# Side-chain swaps in a minibinder against a Bradyrhizobium DUF5753 protein

The target was a DUF5753 domain-containing protein from Bradyrhizobium. The site combined strands and loops rich in charged side chains with a neighboring patch of aromatic and aliphatic residues, some supplied by a helix.

Target sequence: MIIECFGGGIVRLGEPLDFRRFKLVLHADAAPGTEAWPGITLLDDRDALVSIDLVPTLAGRPDDAGWDQRYAEMVDKAREHGWIDAERHAIRAHVERMS

The starting design was a helical minibinder of 94 residues.

Starting sequence: SRAIERFLDRQFGGDGDFSFDLKLGAAERQFARMLAERFGRGSRRYRRQLRRFQRRLDRFEEQLDRLEDEEEYERLLQEAKEYARRAMLRVERQ

Predicted complex (target, then binder):
Amino acid sequence: MIIECFGGGIVRLGEPLDFRRFKLVLHADAAPGTEAWPGITLLDDRDALVSIDLVPTLAGRPDDAGWDQRYAEMVDKAREHGWIDAERHAIRAHVERMS
Amino acid sequence: SRAIERFLDRQFGGDGDFSFDLKLGAAERQFARMLAERFGRGSRRYRRQLRRFQRRLDRFEEQLDRLEDEEEYERLLQEAKEYARRAMLRVERQ
């Protein structure tokens, strides 16, 4: 799944059934120097913290009955691998910029 | 070293279909830590070696993102792990 950040502080969930991917995408109209996205912390130009609790609230989340369970399983695996910031309750994600 | 092997086995082990982006990101962060310890954060050698590593990981990510065949996906993911292992061992020896 892809956490998509747009201009105007808009965040959406793209490809929500693809658990092989988890990354943050800054779209061309996003201005990270002058705006913020609630539940997302940009650490630098390559890494971000994405709130675990943010993701299920995003537009684009499917109404699929099993999705919440699969997301919880993904978070549990991320925790086992050491990809969770426990203090921030967030996933450490790679940042991609759209040109 | 055993620490590098244990780290990489933890990141790349277990499930081939789980978030290759997170695996590559973890490898990049560990490599940056090792470079900072060896050469100092912000040094010319740190920046040069980190950018080279980042560019190679970005190429792996692009390839993995396009692959549909599970066997080729697993092979490429193992190649990315092996690349990371060799790069980390080179820094450790310096």

All structures and effects on binding were computed, and none has been tested experimentally. Every swap was made in the binder, and each mutant was built on and compared with the current lead, the best design up to that point.

## D58R

D58R was a large predicted regression from the starting design. In helix 3, binder D58 had formed a salt bridge with target R46. With arginine there, the binder could not be placed reliably, probably because an attraction had become a repulsion between positive charges. The aspartate stayed.

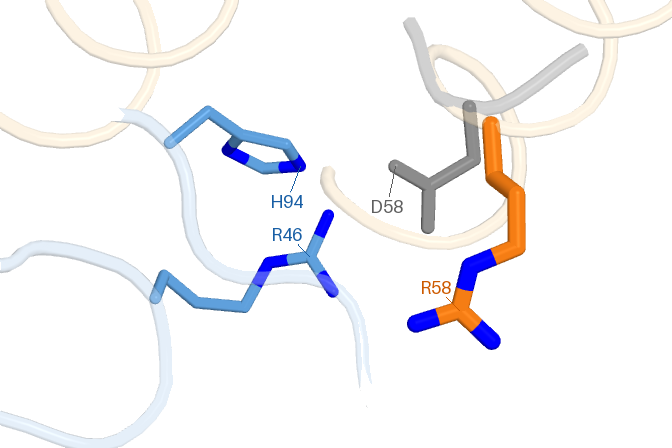
D58R is shown near target R46 and H94, with the old side chain gray, the new one orange and target residues blue. In every panel, a dashed line is a polar contact in that particular model; the text follows the consensus of the predictions, so the two can differ.

## L22F

When L22F was modeled, the complex was destabilized. Binder L22, in helix 2, had nestled among target F22, W83 and I91. Phenylalanine kept those partners and reached target A78, but binder S19 shifted its contacts and lost a backbone hydrogen bond with target R20. The larger ring may have displaced the adjoining loop, and leucine was retained.

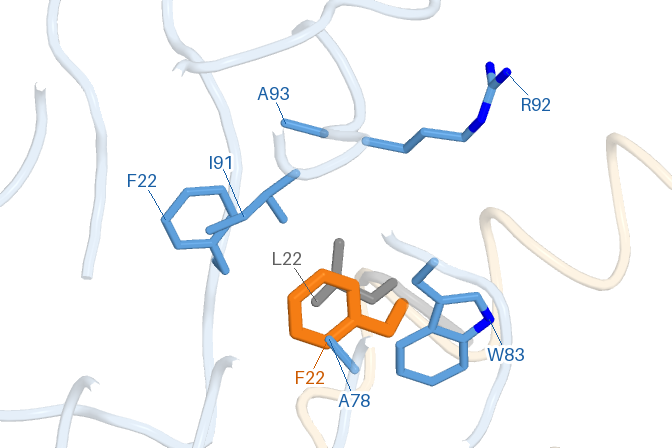
L22F is shown among target F22, A78, W83 and I91.

## D21E+L67D

In the D21E+L67D mutant, predicted recognition of the target improved, making it the current lead. Binder D21, in helix 2, had touched target K23 and hydrogen-bonded to the backbone of target F22. Glutamate preserved this, lay against target R21 and F22, and formed a salt bridge with that arginine.

In a binder loop, L67 had only grazed target R20, and aspartate found no steady partner. Binder D65 also gained a salt bridge with target K23. Extra negative charge plausibly suited this basic stretch, though neither swap could be credited alone.

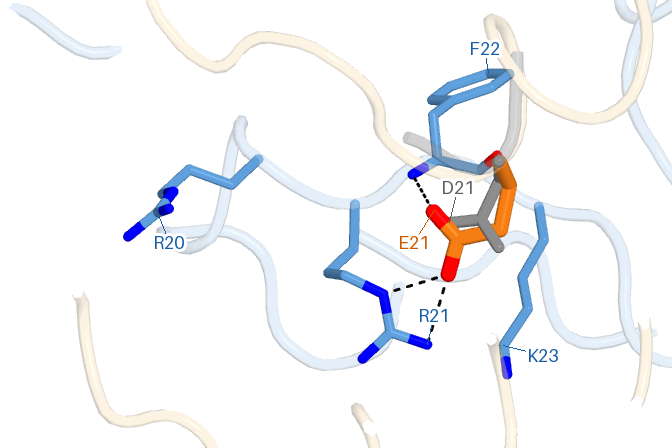
D21E is shown beside target R20, R21, F22 and K23.

## D65W

D65W marked a steep computed regression from the current lead and was dropped. From helix 3, binder D65 had formed salt bridges with target R21 and K23. Tryptophan gave no dependable model of the complex, presumably because it removed the charge and crowded those side chains.

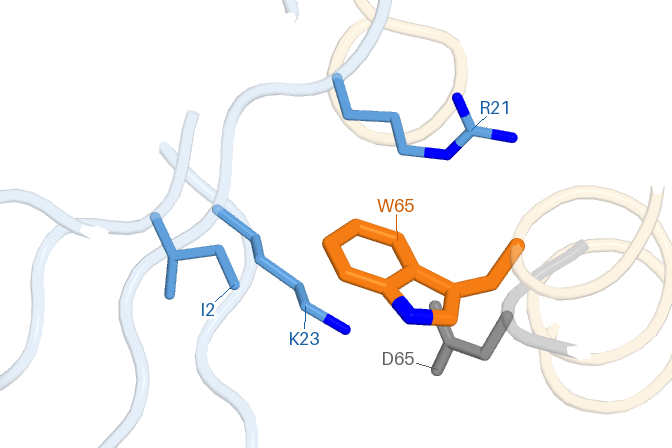
D65W is shown with target I2, R21 and K23.

## F20G

Modeling F20G destabilized the complex severely, leaving no trustworthy placement. Binder F20, at the start of helix 2, had shared a backbone hydrogen bond with target R20. Glycine can make that bond too, so the contact alone did not explain the result. Its flexibility may have loosened the helix end, and phenylalanine stayed.

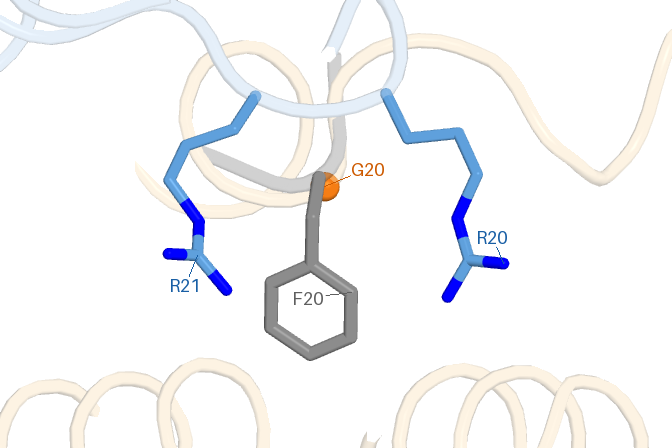
F20G is shown next to target R20 and R21.

## L24H

With L24H, predicted recognition was poorer than in the current lead. Binder L24, in helix 2, had no persistent target contact, whereas histidine reached target H94. However, binder F20 and E21 lost their hydrogen bonds to the target backbone. The new contact apparently did not repay those losses, and the swap was discarded.

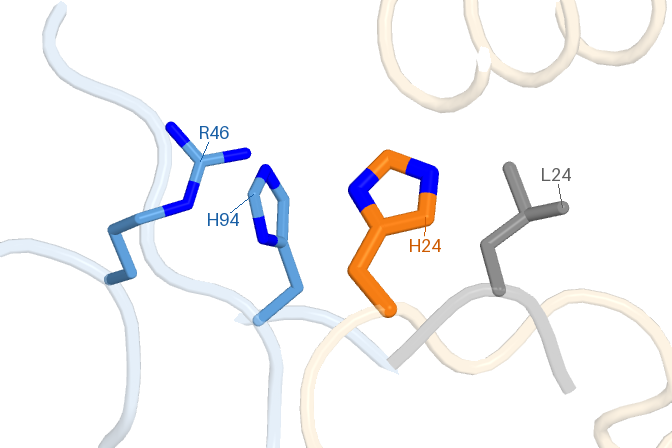
L24H is shown near target R46 and H94.

## E21K

E21K was predicted to fall far behind the current lead and was not kept. Binder E21 had lain along target R21, F22 and K23, pairing its charge with the arginine. Lysine yielded no reliable bound arrangement, most likely because it brought positive charge to an already basic surface.

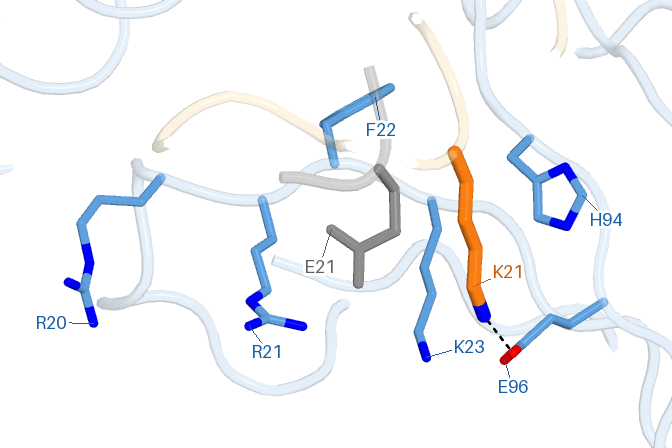
E21K is shown with target R20, R21, F22, K23, H94 and E96.

## Q11M

Q11M made the modeled complex less stable. In helix 1, binder Q11 had hydrogen-bonded to target W83 and the backbone of target H81. Methionine still touched these residues but made no hydrogen bonds, suggesting that the amide mattered beyond the space it filled. Glutamine was retained.

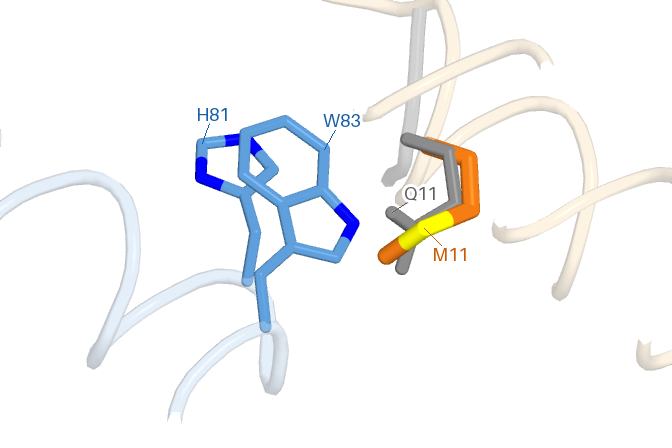
Q11M is shown beside target H81 and W83.

## E61R

The E61R mutant was predicted to recognize the target better and became the current lead. Binder E61, in helix 3, had sat near the likewise negative target E96. Arginine removed that pairing and rested against target H94. These gains seemingly outweighed its proximity to the positive target R46 and the loss of packing between that residue and binder E28.

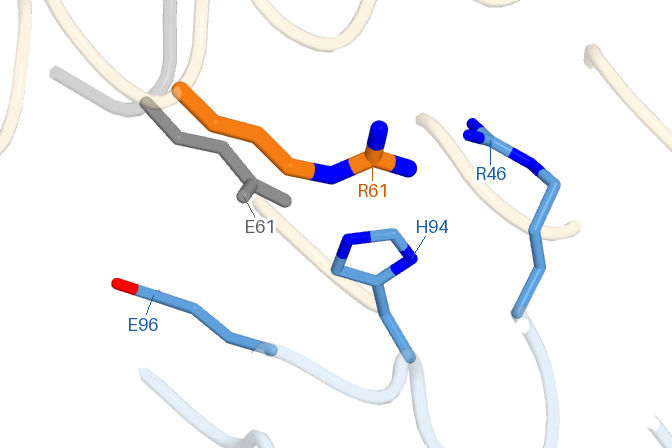
E61R is shown among target R46, H94 and E96.

## D65A

D65A was a predicted step back from the current lead and was set aside. Alanine gave up the salt bridges to target R21 and K23 and merely brushed the arginine. Binder L64 also lost contact with target R21, and binder L22 with target I91. The penalty was milder than with tryptophan, consistent with lost charge hurting in both mutants and bulk adding to the cost.

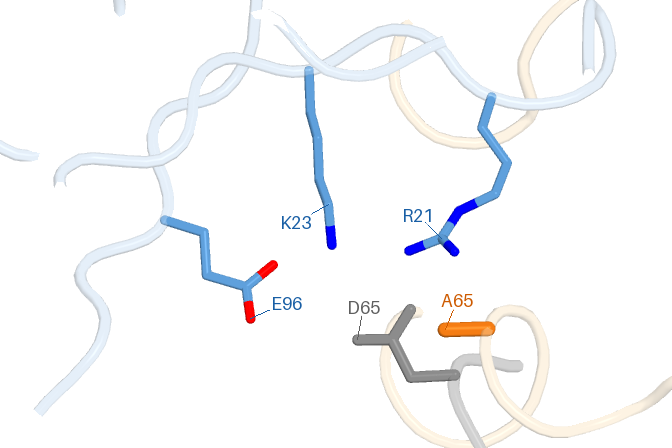
D65A is shown near target R21, K23 and E96.

## Q11L

When Q11L was modeled, the complex was destabilized, so glutamine again stayed. Leucine touched target H81 but lost the amide's hydrogen bonds to target H81 and W83, while binder R10 lost its backbone bond to that histidine. New contacts from binder L22 and R29 to target W83 apparently did not compensate. As with methionine, a nonpolar side chain seemed a poor substitute.

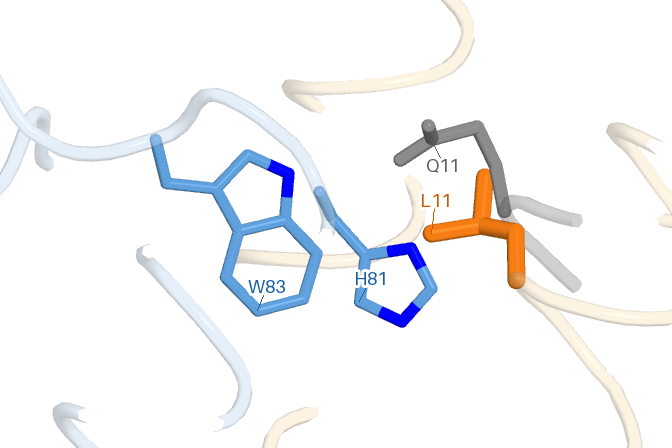
Q11L is shown with target H81 and W83.

## F20L+E68L

In the F20L+E68L mutant, computed recognition was poorer, and neither swap was carried forward. Leucine at binder position 20 preserved the backbone bond with target R20. In the loop after helix 3, E68L relieved an unfavorable approach to target E15 and D18 but sacrificed a salt bridge with target R21.

Binder E21 also switched its salt bridge from target R21 to K23, and binder E70 lost its bridge to target R20. Disrupted charge pairing was a plausible cause, although the swaps' effects could not be separated.

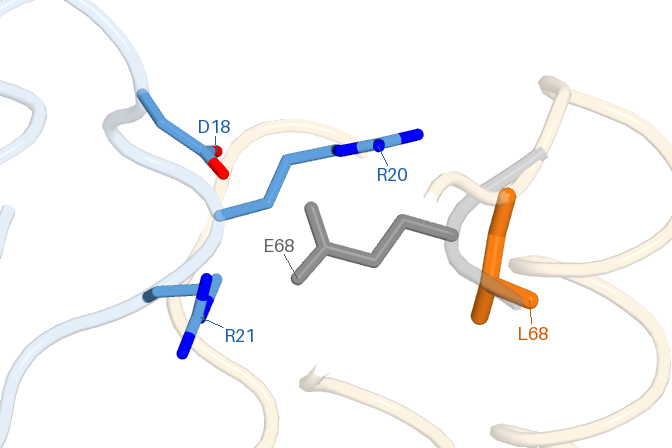
E68L is shown near target D18, R20 and R21.

## F18D+S19N

F18D+S19N was a predicted regression, leaving the current lead unchanged. In the loop before helix 2, binder F18 had leaned on target M74, K77 and W83, whereas aspartate only skimmed target R20. Asparagine at binder position 19, like serine, hydrogen-bonded to the backbone of target F19 and F22.

Nearby, binder E21 lost its salt bridge to target R21 and its hydrogen bond to target F22, and binder L22 lost contact with target I91. The disturbance thus appeared to spread into helix 2.

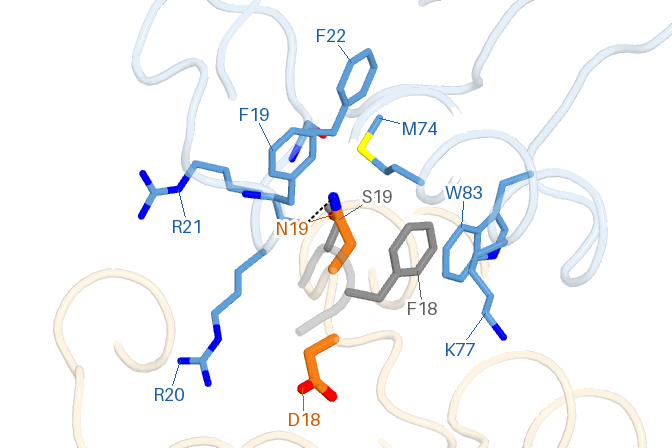
F18D+S19N is shown with target F19, R20, R21, F22, M74, K77 and W83.

## S19N+E21D

S19N+E21D stabilized the modeled complex, and both swaps entered the current lead. Binder N19 hydrogen-bonded to the backbone of target F19 and F22 and added packing against target R20. Binder position 21 returned to its starting aspartate yet kept all the glutamate's contacts, including the salt bridge with target R21. The shorter acid may have fitted better beside asparagine, but this comparison isolated neither swap.

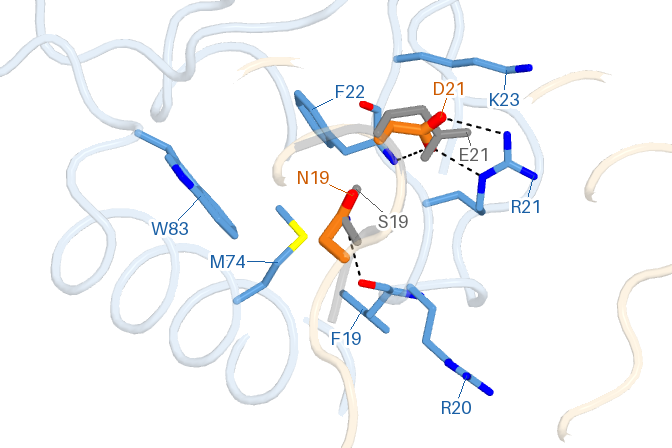
S19N+E21D is shown along target F19, R20, R21, F22 and K23.

## F18D

With F18D alone, predicted recognition improved over the current lead, and the swap was kept. Binder F18 had rested against target M74, K77, A78 and W83, while aspartate made only glancing contact with target R20 and K77. Binder R10 also lost a hydrogen bond to the backbone of target E80. The contacts did not explain the gain, though longer-range attraction to the basic residues was possible.

This mutant differed from the earlier F18D+S19N only in having aspartate rather than glutamate at binder position 21. Alongside that loop sequence, the predictions therefore favored the shorter acid.

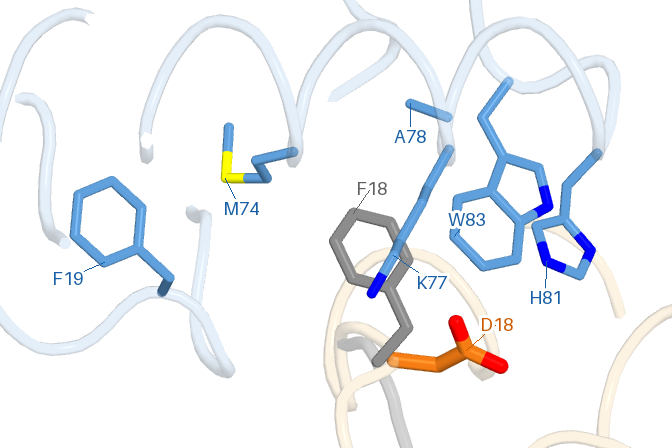
F18D is shown near target F19, M74, K77, A78, H81 and W83.

## E28Y

E28Y was a computed regression from the current lead and was discarded. Binder E28, in helix 2, had formed a salt bridge with target R46 despite lying near target D47. Tyrosine found no lasting contact, suggesting that the bridge was worth more than relief from the neighboring negative charge.

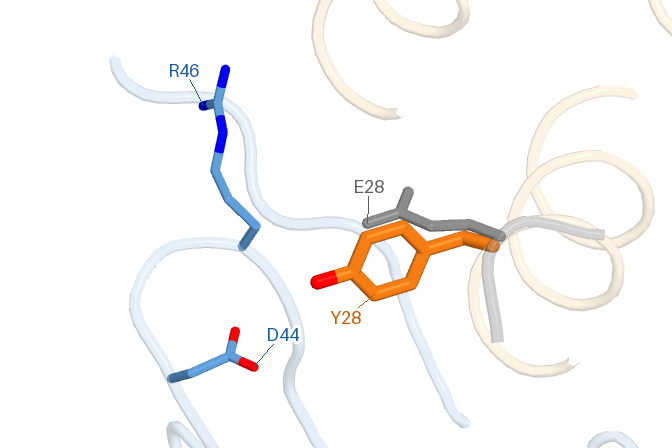
E28Y is shown beside target D44 and R46.

## The final design and what this target wanted

The best design carried F18D+S19N+E61R+L67D relative to the start. It was predicted to be far better than the starting binder, and its interface was modeled with confidence.

Final sequence: SRAIERFLDRQFGGDGDDNFDLKLGAAERQFARMLAERFGRGSRRYRRQLRRFQRRLDRFREQLDRDEDEEEYERLLQEAKEYARRAMLRVERQ

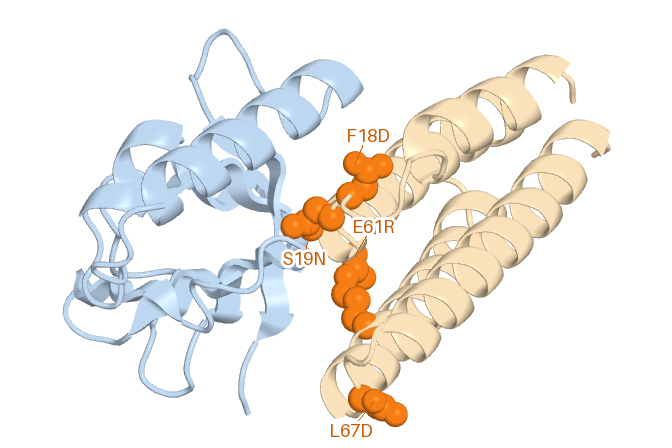
The whole final complex is shown with the target pale blue, the binder pale orange and side chains that differ from the start as orange spheres.

The predictions favored acids facing the target's basic residues: binder D21 and D65 at target R21 and K23, and binder E28 and D58 at target R46. At binder position 61, near target H94 and E96, they preferred arginine to glutamate. Around target W83, they favored a hydrogen-bonding glutamine at binder position 11 and leucine at 22. Binder N19 and F20 held the target backbone, and aspartate at binder position 18 helped in the company of N19 and D21.

The binder changes to avoid, by these predictions, were positive charge at 21 or 58, loss of the acid at 28 or 65, nonpolar side chains at 11, glycine at 20, phenylalanine at 22 and histidine at 24.